Q: The target is a FeoA family protein, with this sequence: MIPLGLLNPGEDGEIVEVRTIKPHCSGLCRDEREKGDVRVEDMGLRVGKRVEMLNNSSGPVLVKVDESRIAVDRGMAMKIMVRR

The starting design is an 88-residue minibinder: SNYIRYVRVTVKGLIANMEVKPSGLVYVVLMFNGKDPNFKLIYDVDPNKNGMSEKGLKKVALDAFRIFLKHDKIPIKISLKKLKFKEQ

Folding the sequences together gives this model.
Amino acid sequence: MIPLGLLNPGEDGEIVEVRTIKPHCSGLCRDEREKGDVRVEDMGLRVGKRVEMLNNSSGPVLVKVDESRIAVDRGMAMKIMVRR
Amino acid sequence: SNYIRYVRVTVKGLIANMEVKPSGLVYVVLMFNGKDPNFKLIYDVDPNKNGMSEKGLKKVALDAFRIFLKHDKIPIKISLKKLKFKEQ
Repeated sequence: MIPLGLLNPGEDGEIVEVRTIKPHCSGLCRDEREKGDVRVEDMGLRVGKRVEMLNNSSGPVLVKVDESRIAVDRGMAMKIMVRR
Repeated sequence: SNYIRYVRVTVKGLIANMEVKPSGLVYVVLMFNGKDPNFKLIYDVDPNKNGMSEKGLKKVALDAFRIFLKHDKIPIKISLKKLKFKEQ
């Protein structure tokens, strides 16, 4: 498996793991583990979904899942693991 | 105890509906000319800097609009000064 952020445009894969994405926090965010990870998957980036890379040149990566186009930053894209 | 903030930023037929978590995660769903282009963005801003201020959130929306406009090759010019901000 490889990170989603390493797919080239036109390549696709099945999401097999979404690793923990830590938001920025200065000790005031006590429930970040319970909130952040679930929200990414609720936007359609879930284990078992097939994802296609649309743009991976500069800035956030842009991917297609089902009928949605989703832009995510590279740090997040490196935490989403796919099987080709 | 902490609140999710719901923010709308608009310009020239573009709408960014933004869900802002206290953690600094910002979820953006775009609308364009009354239609859903099926375009979403996820941002992670620093909650302890002015990134979650009105100006900071306008900058997030501006970036989201520019990614969309560039990808769909829509030649609309937009600027921070033209953005309208509304928080629910």

How does it sit on the target?

A: All structures and outcomes here are computed, not measured. The binder's fourth strand pairs with a target strand, with backbone hydrogen bonds running from binder N38, K40 and I42 to target R69 and A71. Binder Y27, K40 and I42 gather around target M43, while binder E19 forms a salt bridge with target R39. From the binder's helix, I67 and H71 rest against target P60 and L62, and D72 pairs with target R69.

Q: Binder loop residue S23 has no stable contact, while K40 lies against target M43. Could S23->N/K40->H give a tighter hold?

A: No, a much looser hold is predicted. N23 only grazes target R30 and K35. H40 keeps its backbone bonds but leaves M43, and binder I42 loses its bond to target A71. Histidine may lack lysine's flexible reach, though either mutation could be responsible.

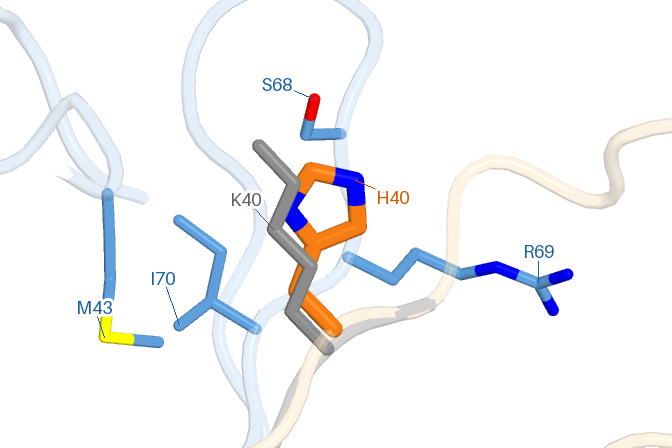
K40->H, with the old side chain gray, the new one orange, and target M43, S68, R69 and I70 blue. In every panel, a dashed line is a polar contact in that particular model; the text counts only contacts that most of the models share.

Q: Y27, on the binder's third strand, touches target R39 and M43. Assess whether Y27->L damages binding.

A: It doesn't; predicted binding improves, and this variant becomes the parent. L27 keeps both partners as the binder shifts. Binder K40 gains a hydrogen bond to target M43's backbone, I42 pairs with target D73, and Y43 meets target P60. The smaller hydrophobic side chain probably lets the sheet settle closer.

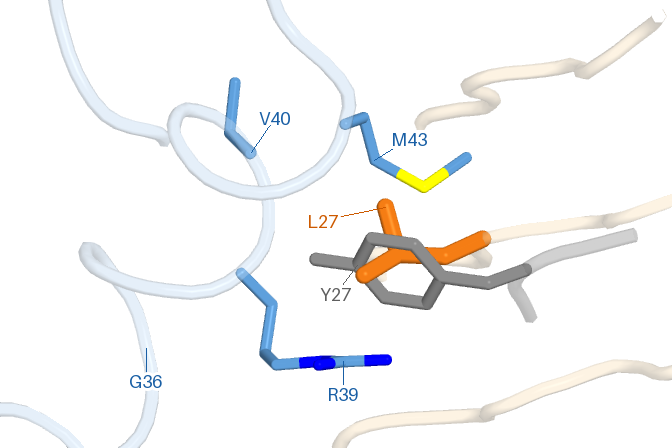
Y27->L beside target G36, R39, V40 and M43.

Q: Binder L41 rests on target A71, and loop residue P47 has no lasting partner. Tell me whether L41->I/P47->D affects binding.

A: It seems to: modelled binding weakens sharply. I41 still meets A71, but the binder moves and loses the contacts gained with L27. Branching near the backbone may disturb the paired strand, or losing proline may loosen the loop.

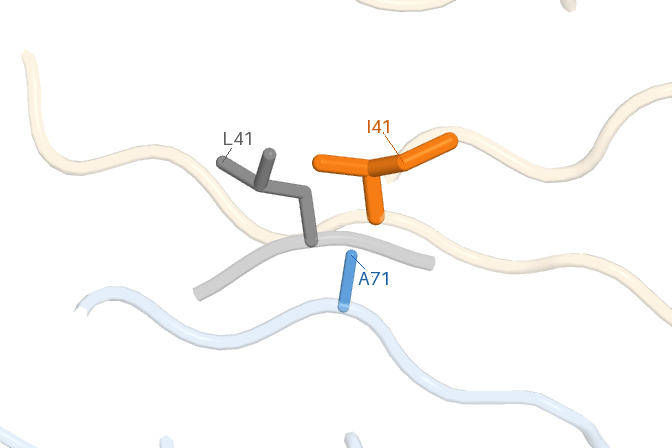
L41->I beside target A71.

Q: Binder Y3 sits in a loop without a regular contact, while Y43, on the fourth strand, touches target P60 and D73. Might Y3->T/Y43->N bind more poorly?

A: No; predicted binding is similar, and the parent stays. N43 merely brushes target D73 and M76, suggesting that the ring's packing is dispensable.

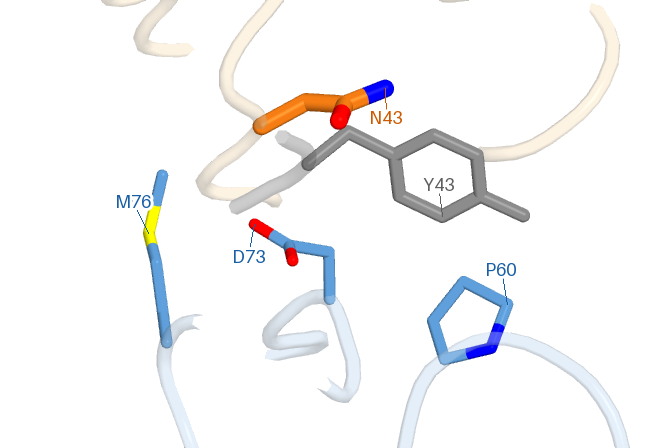
Y43->N with target P60, D73 and M76.

Q: Binder K21 touches target R39 and bonds to K35's backbone. Binder I42 nestles among target M43, L45, I70 and M76. Tag K21->Q/I42->L as better, worse or a tie.

A: Worse, by prediction. Q21 hardly reaches the target. L42 meets target V40, M43 and M76 but gives up L45, I70 and the backbone bond to D73. This hydrophobic patch may prefer isoleucine's shape, although the lost lysine could also matter.

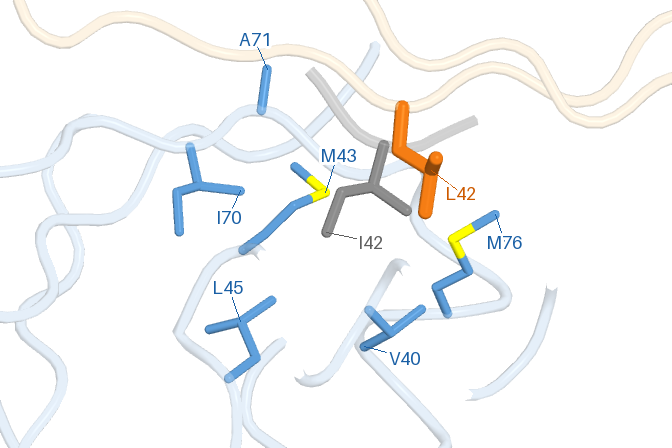
I42->L among target V40, M43, L45, I70, A71 and M76.

Q: Binder loop residue N38 pairs with target R69 through its backbone, and P47 has no stable contact. Could N38->W/P47->D tighten the hold?

A: No, the computed hold is far looser. The binder cannot be placed reliably, so there are no contacts to explain it. P47->D appears in another poor variant too, so tryptophan alone cannot be blamed.

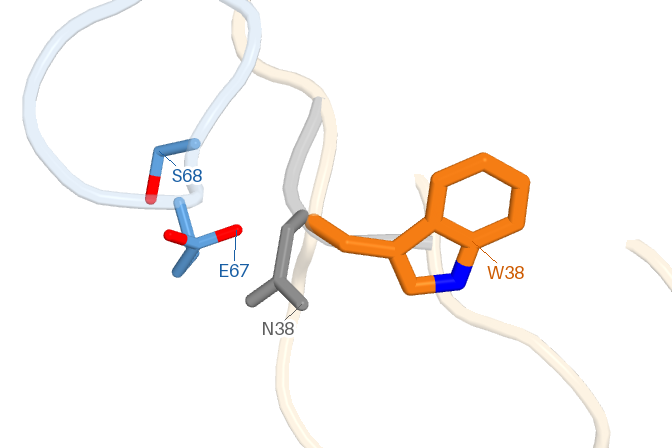
N38->W near target E67 and S68.

Q: Binder Y43 lies against target P60 and D73. Assess whether Y43->F damages binding.

A: It does; predicted binding suffers. Without the hydroxyl, the ring only skims those residues. Binder I42 picks up target V40, but K40 loses its bond to target M43's backbone. The contacts don't clearly explain why phenylalanine costs more than asparagine.

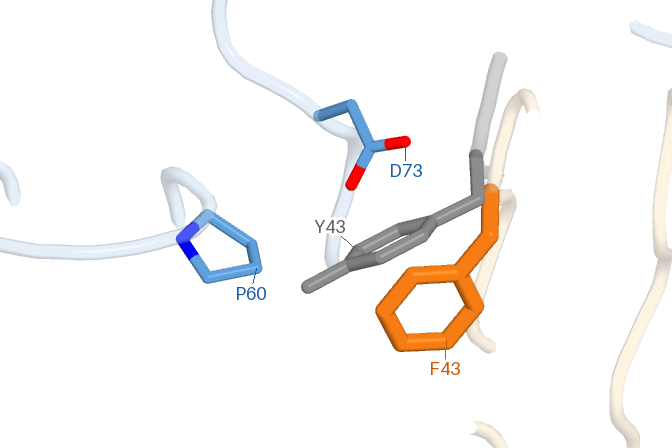
Y43->F beside target P60 and D73.

Q: Binder N38 bonds to target R69's backbone, and I42 fills the patch around target M43 and I70. Tell me whether N38->Y/I42->N affects binding.

A: It seems to: computed binding weakens greatly. Y38 keeps the backbone bond, but the binder shifts, and N42 touches only target R39 and M43, no longer pairing with A71 and D73. A polar amide in a hydrophobic site is the likelier cause, though it is not isolated.

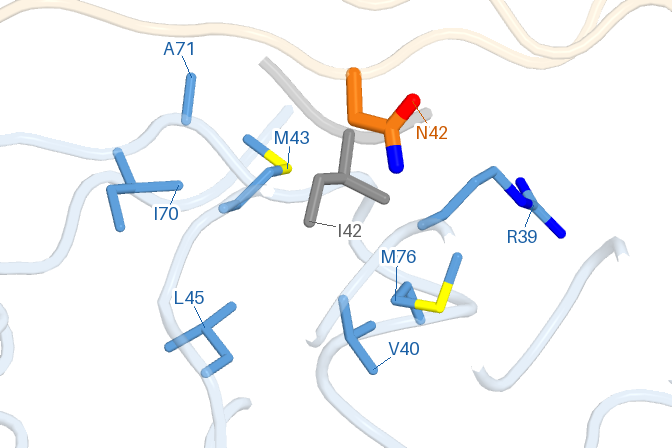
I42->N among target R39, M43, L45, I70, A71 and M76.

Q: Binder N38 pairs with target R69, while helix residue I67 covers target P60, L62 and A71. Might N38->S/I67->L bind more poorly?

A: Yes, much poorer binding is expected, and no dependable arrangement emerges. Leucine might fit that surface badly, or serine might alter the loop, but the cause is unresolved.

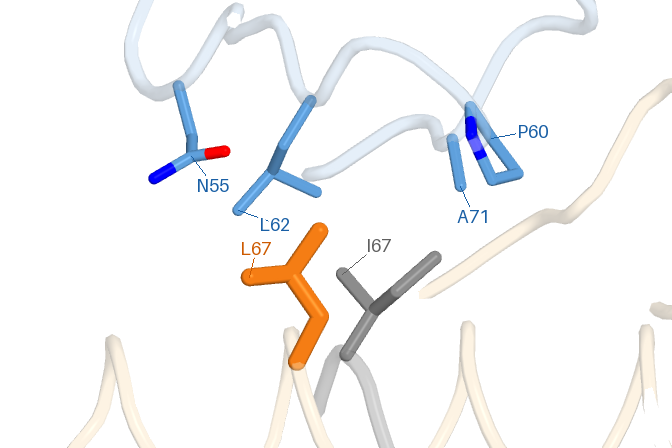
I67->L with target N55, P60, L62 and A71.

Q: On the binder's fourth strand, L41 touches target A71, and D44's backbone bonds to target D73. Is L41->P/D44->P better, worse or a tie?

A: Far worse in the predictions, with no trustworthy placement. Proline lacks a backbone amide hydrogen and restricts the chain, so these mutations plausibly disrupt the pairing strand.

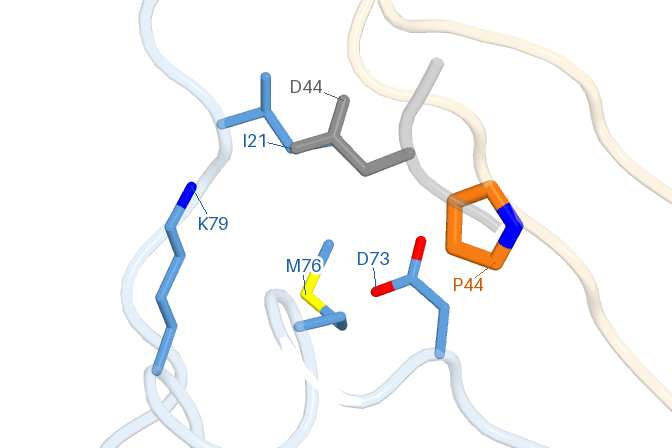
D44->P, laid onto the parent's pose, near target I21, D73, M76 and K79.

Q: Binder loop residue I4 has no consistent contact, and N38 has its backbone bond to target R69. Could I4->T/N38->G give a tighter hold?

A: Yes, a tighter hold is predicted, and both mutations join the parent. T4 has no firm partner here, and G38 keeps the bond. Elsewhere, binder L25 gains target G36, and I42 gains target V40. Glycine may ease the turn into the strand, though the credit cannot be divided.

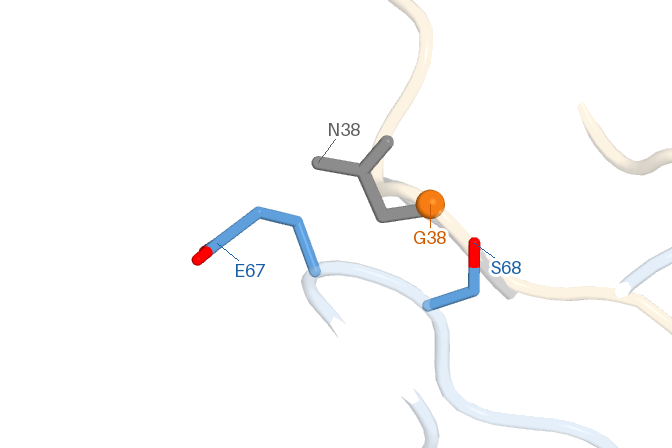
N38->G near target E67 and S68.

Q: In this parent, Y43 still touches target P60 and D73. Assess whether Y43->A damages binding.

A: It doesn't; modelled binding is stable, and the parent is kept. A43 makes only glancing contact with target D73 and M76, again suggesting that a large side chain is unnecessary.

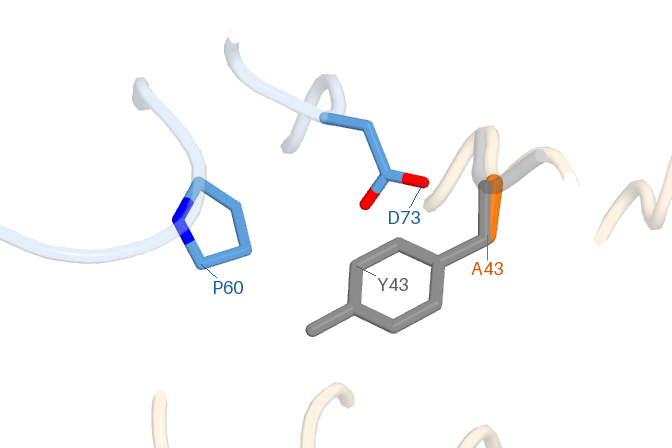
Y43->A beside target P60 and D73.

Q: In the binder's sheet, K21 touches target G36, and L25 touches G36 and V40. Tell me whether K21->N/L25->E affects binding.

A: It seems to: predicted binding falls steeply. E25 forms a salt bridge with target R39, which N21 scarcely reaches. Binder E19, V29 and K40 lose packing against target R39, M43 and I70, respectively. The new charge pair apparently cannot replace the lost packing.

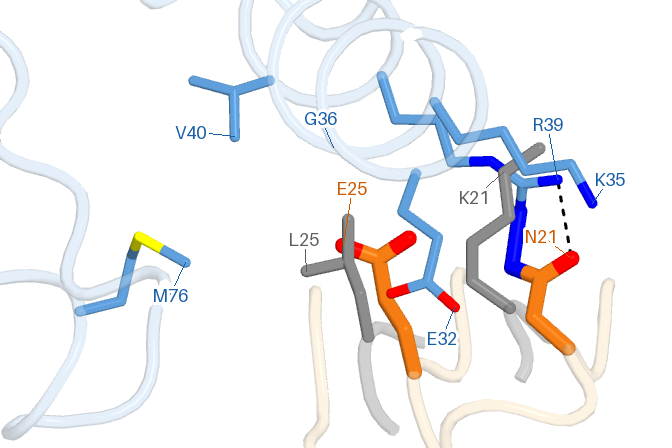
L25->E and K21->N with target K35, G36, R39, V40 and M76.

Q: Binder E19, on the second strand, has its salt bridge with target R39, and Y43 meets target P60 and D73. Might E19->I/Y43->E bind more poorly?

A: No; similar binding is expected, so neither mutation is kept. Binder I19, K21 and L27 all engage target V38, while E43 just brushes target D73. Binder D44 loses its bond to D73, and I42 leaves target L45. Gains and losses may cancel.

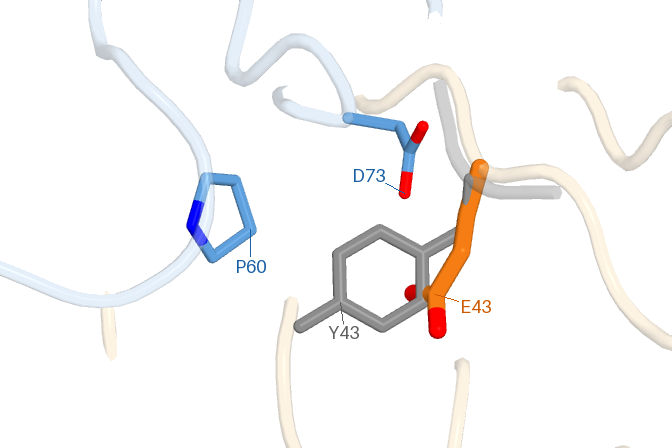
Y43->E beside target P60 and D73.

Q: Binder Y3 has no settled contact, and K21 leans on target G36. Tag Y3->R/K21->Y as better, worse or a tie.

A: A predicted tie, leaving the parent unchanged. R3 finds no lasting partner and Y21 only grazes G36, so lysine seems inessential in this parent.

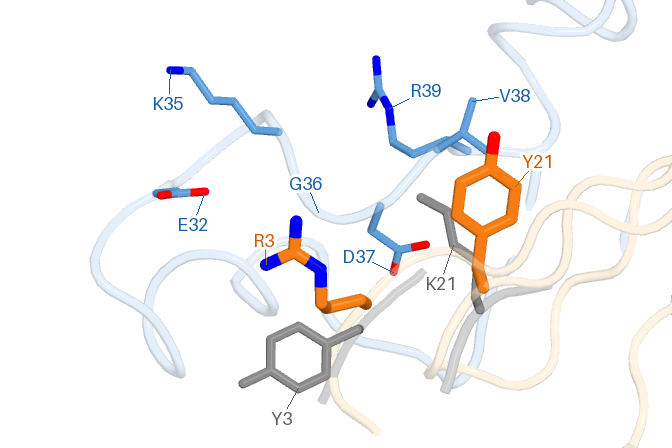
K21->Y and Y3->R with target K35, G36, D37, V38 and R39.

Q: Binder E19 pairs with target R39, while helix residue D63 has no stable contact. Could E19->I/D63->L give a tighter hold?

A: Yes, the computed hold is tighter, and both mutations are kept. L63 settles against target P60. Binder I19 and L27 pack against target V38 and K21 bonds to its backbone, while L25 leaves target G36. Since E19->I only ties alongside Y43->E, leucine's hydrophobic cover over P60 may supply the gain, but no variant tests it alone.

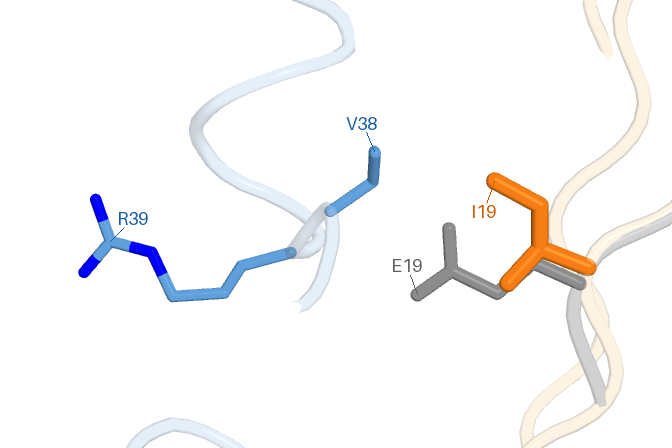
E19->I beside target V38 and R39.

Q: Which design is best overall?

A: The one carrying I4->T/E19->I/Y27->L/N38->G/D63->L, which is predicted to bind far better than the start. In its confidently modelled interface, binder T4 and K21 also reach target D37.

Its sequence is: SNYTRYVRVTVKGLIANMIVKPSGLVLVVLMFNGKDPGFKLIYDVDPNKNGMSEKGLKKVALLAFRIFLKHDKIPIKISLKKLKFKEQ

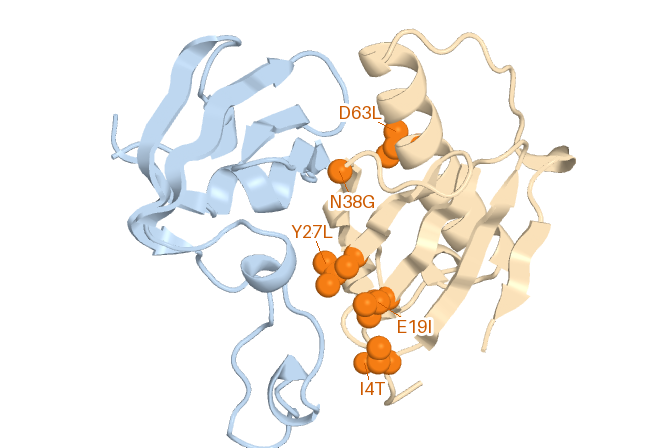
The final complex, with the target pale blue, the binder pale orange, and side chains that differ from the start as orange spheres.

Q: What does this target want from a binder?

A: The predictions favor an unbroken binder strand paired with target R69, A71 and D73, with I42 in the hydrophobic patch and a long K40 beside target M43. They prefer leucine to tyrosine at binder position 27. The best design also has hydrophobic I19 and L25 against target V38 and V40, L63 and I67 over target P60, and a flexible G38 leading into the strand, though the evidence for most of these residues comes from paired mutations.

Binder position 43 tolerates small or polar residues, yet fares worse with phenylalanine. The predictions argue against prolines in the pairing strand, polar side chains at binder positions 25 and 42, and, less certainly, bulky rings at 38 or aspartate at 47.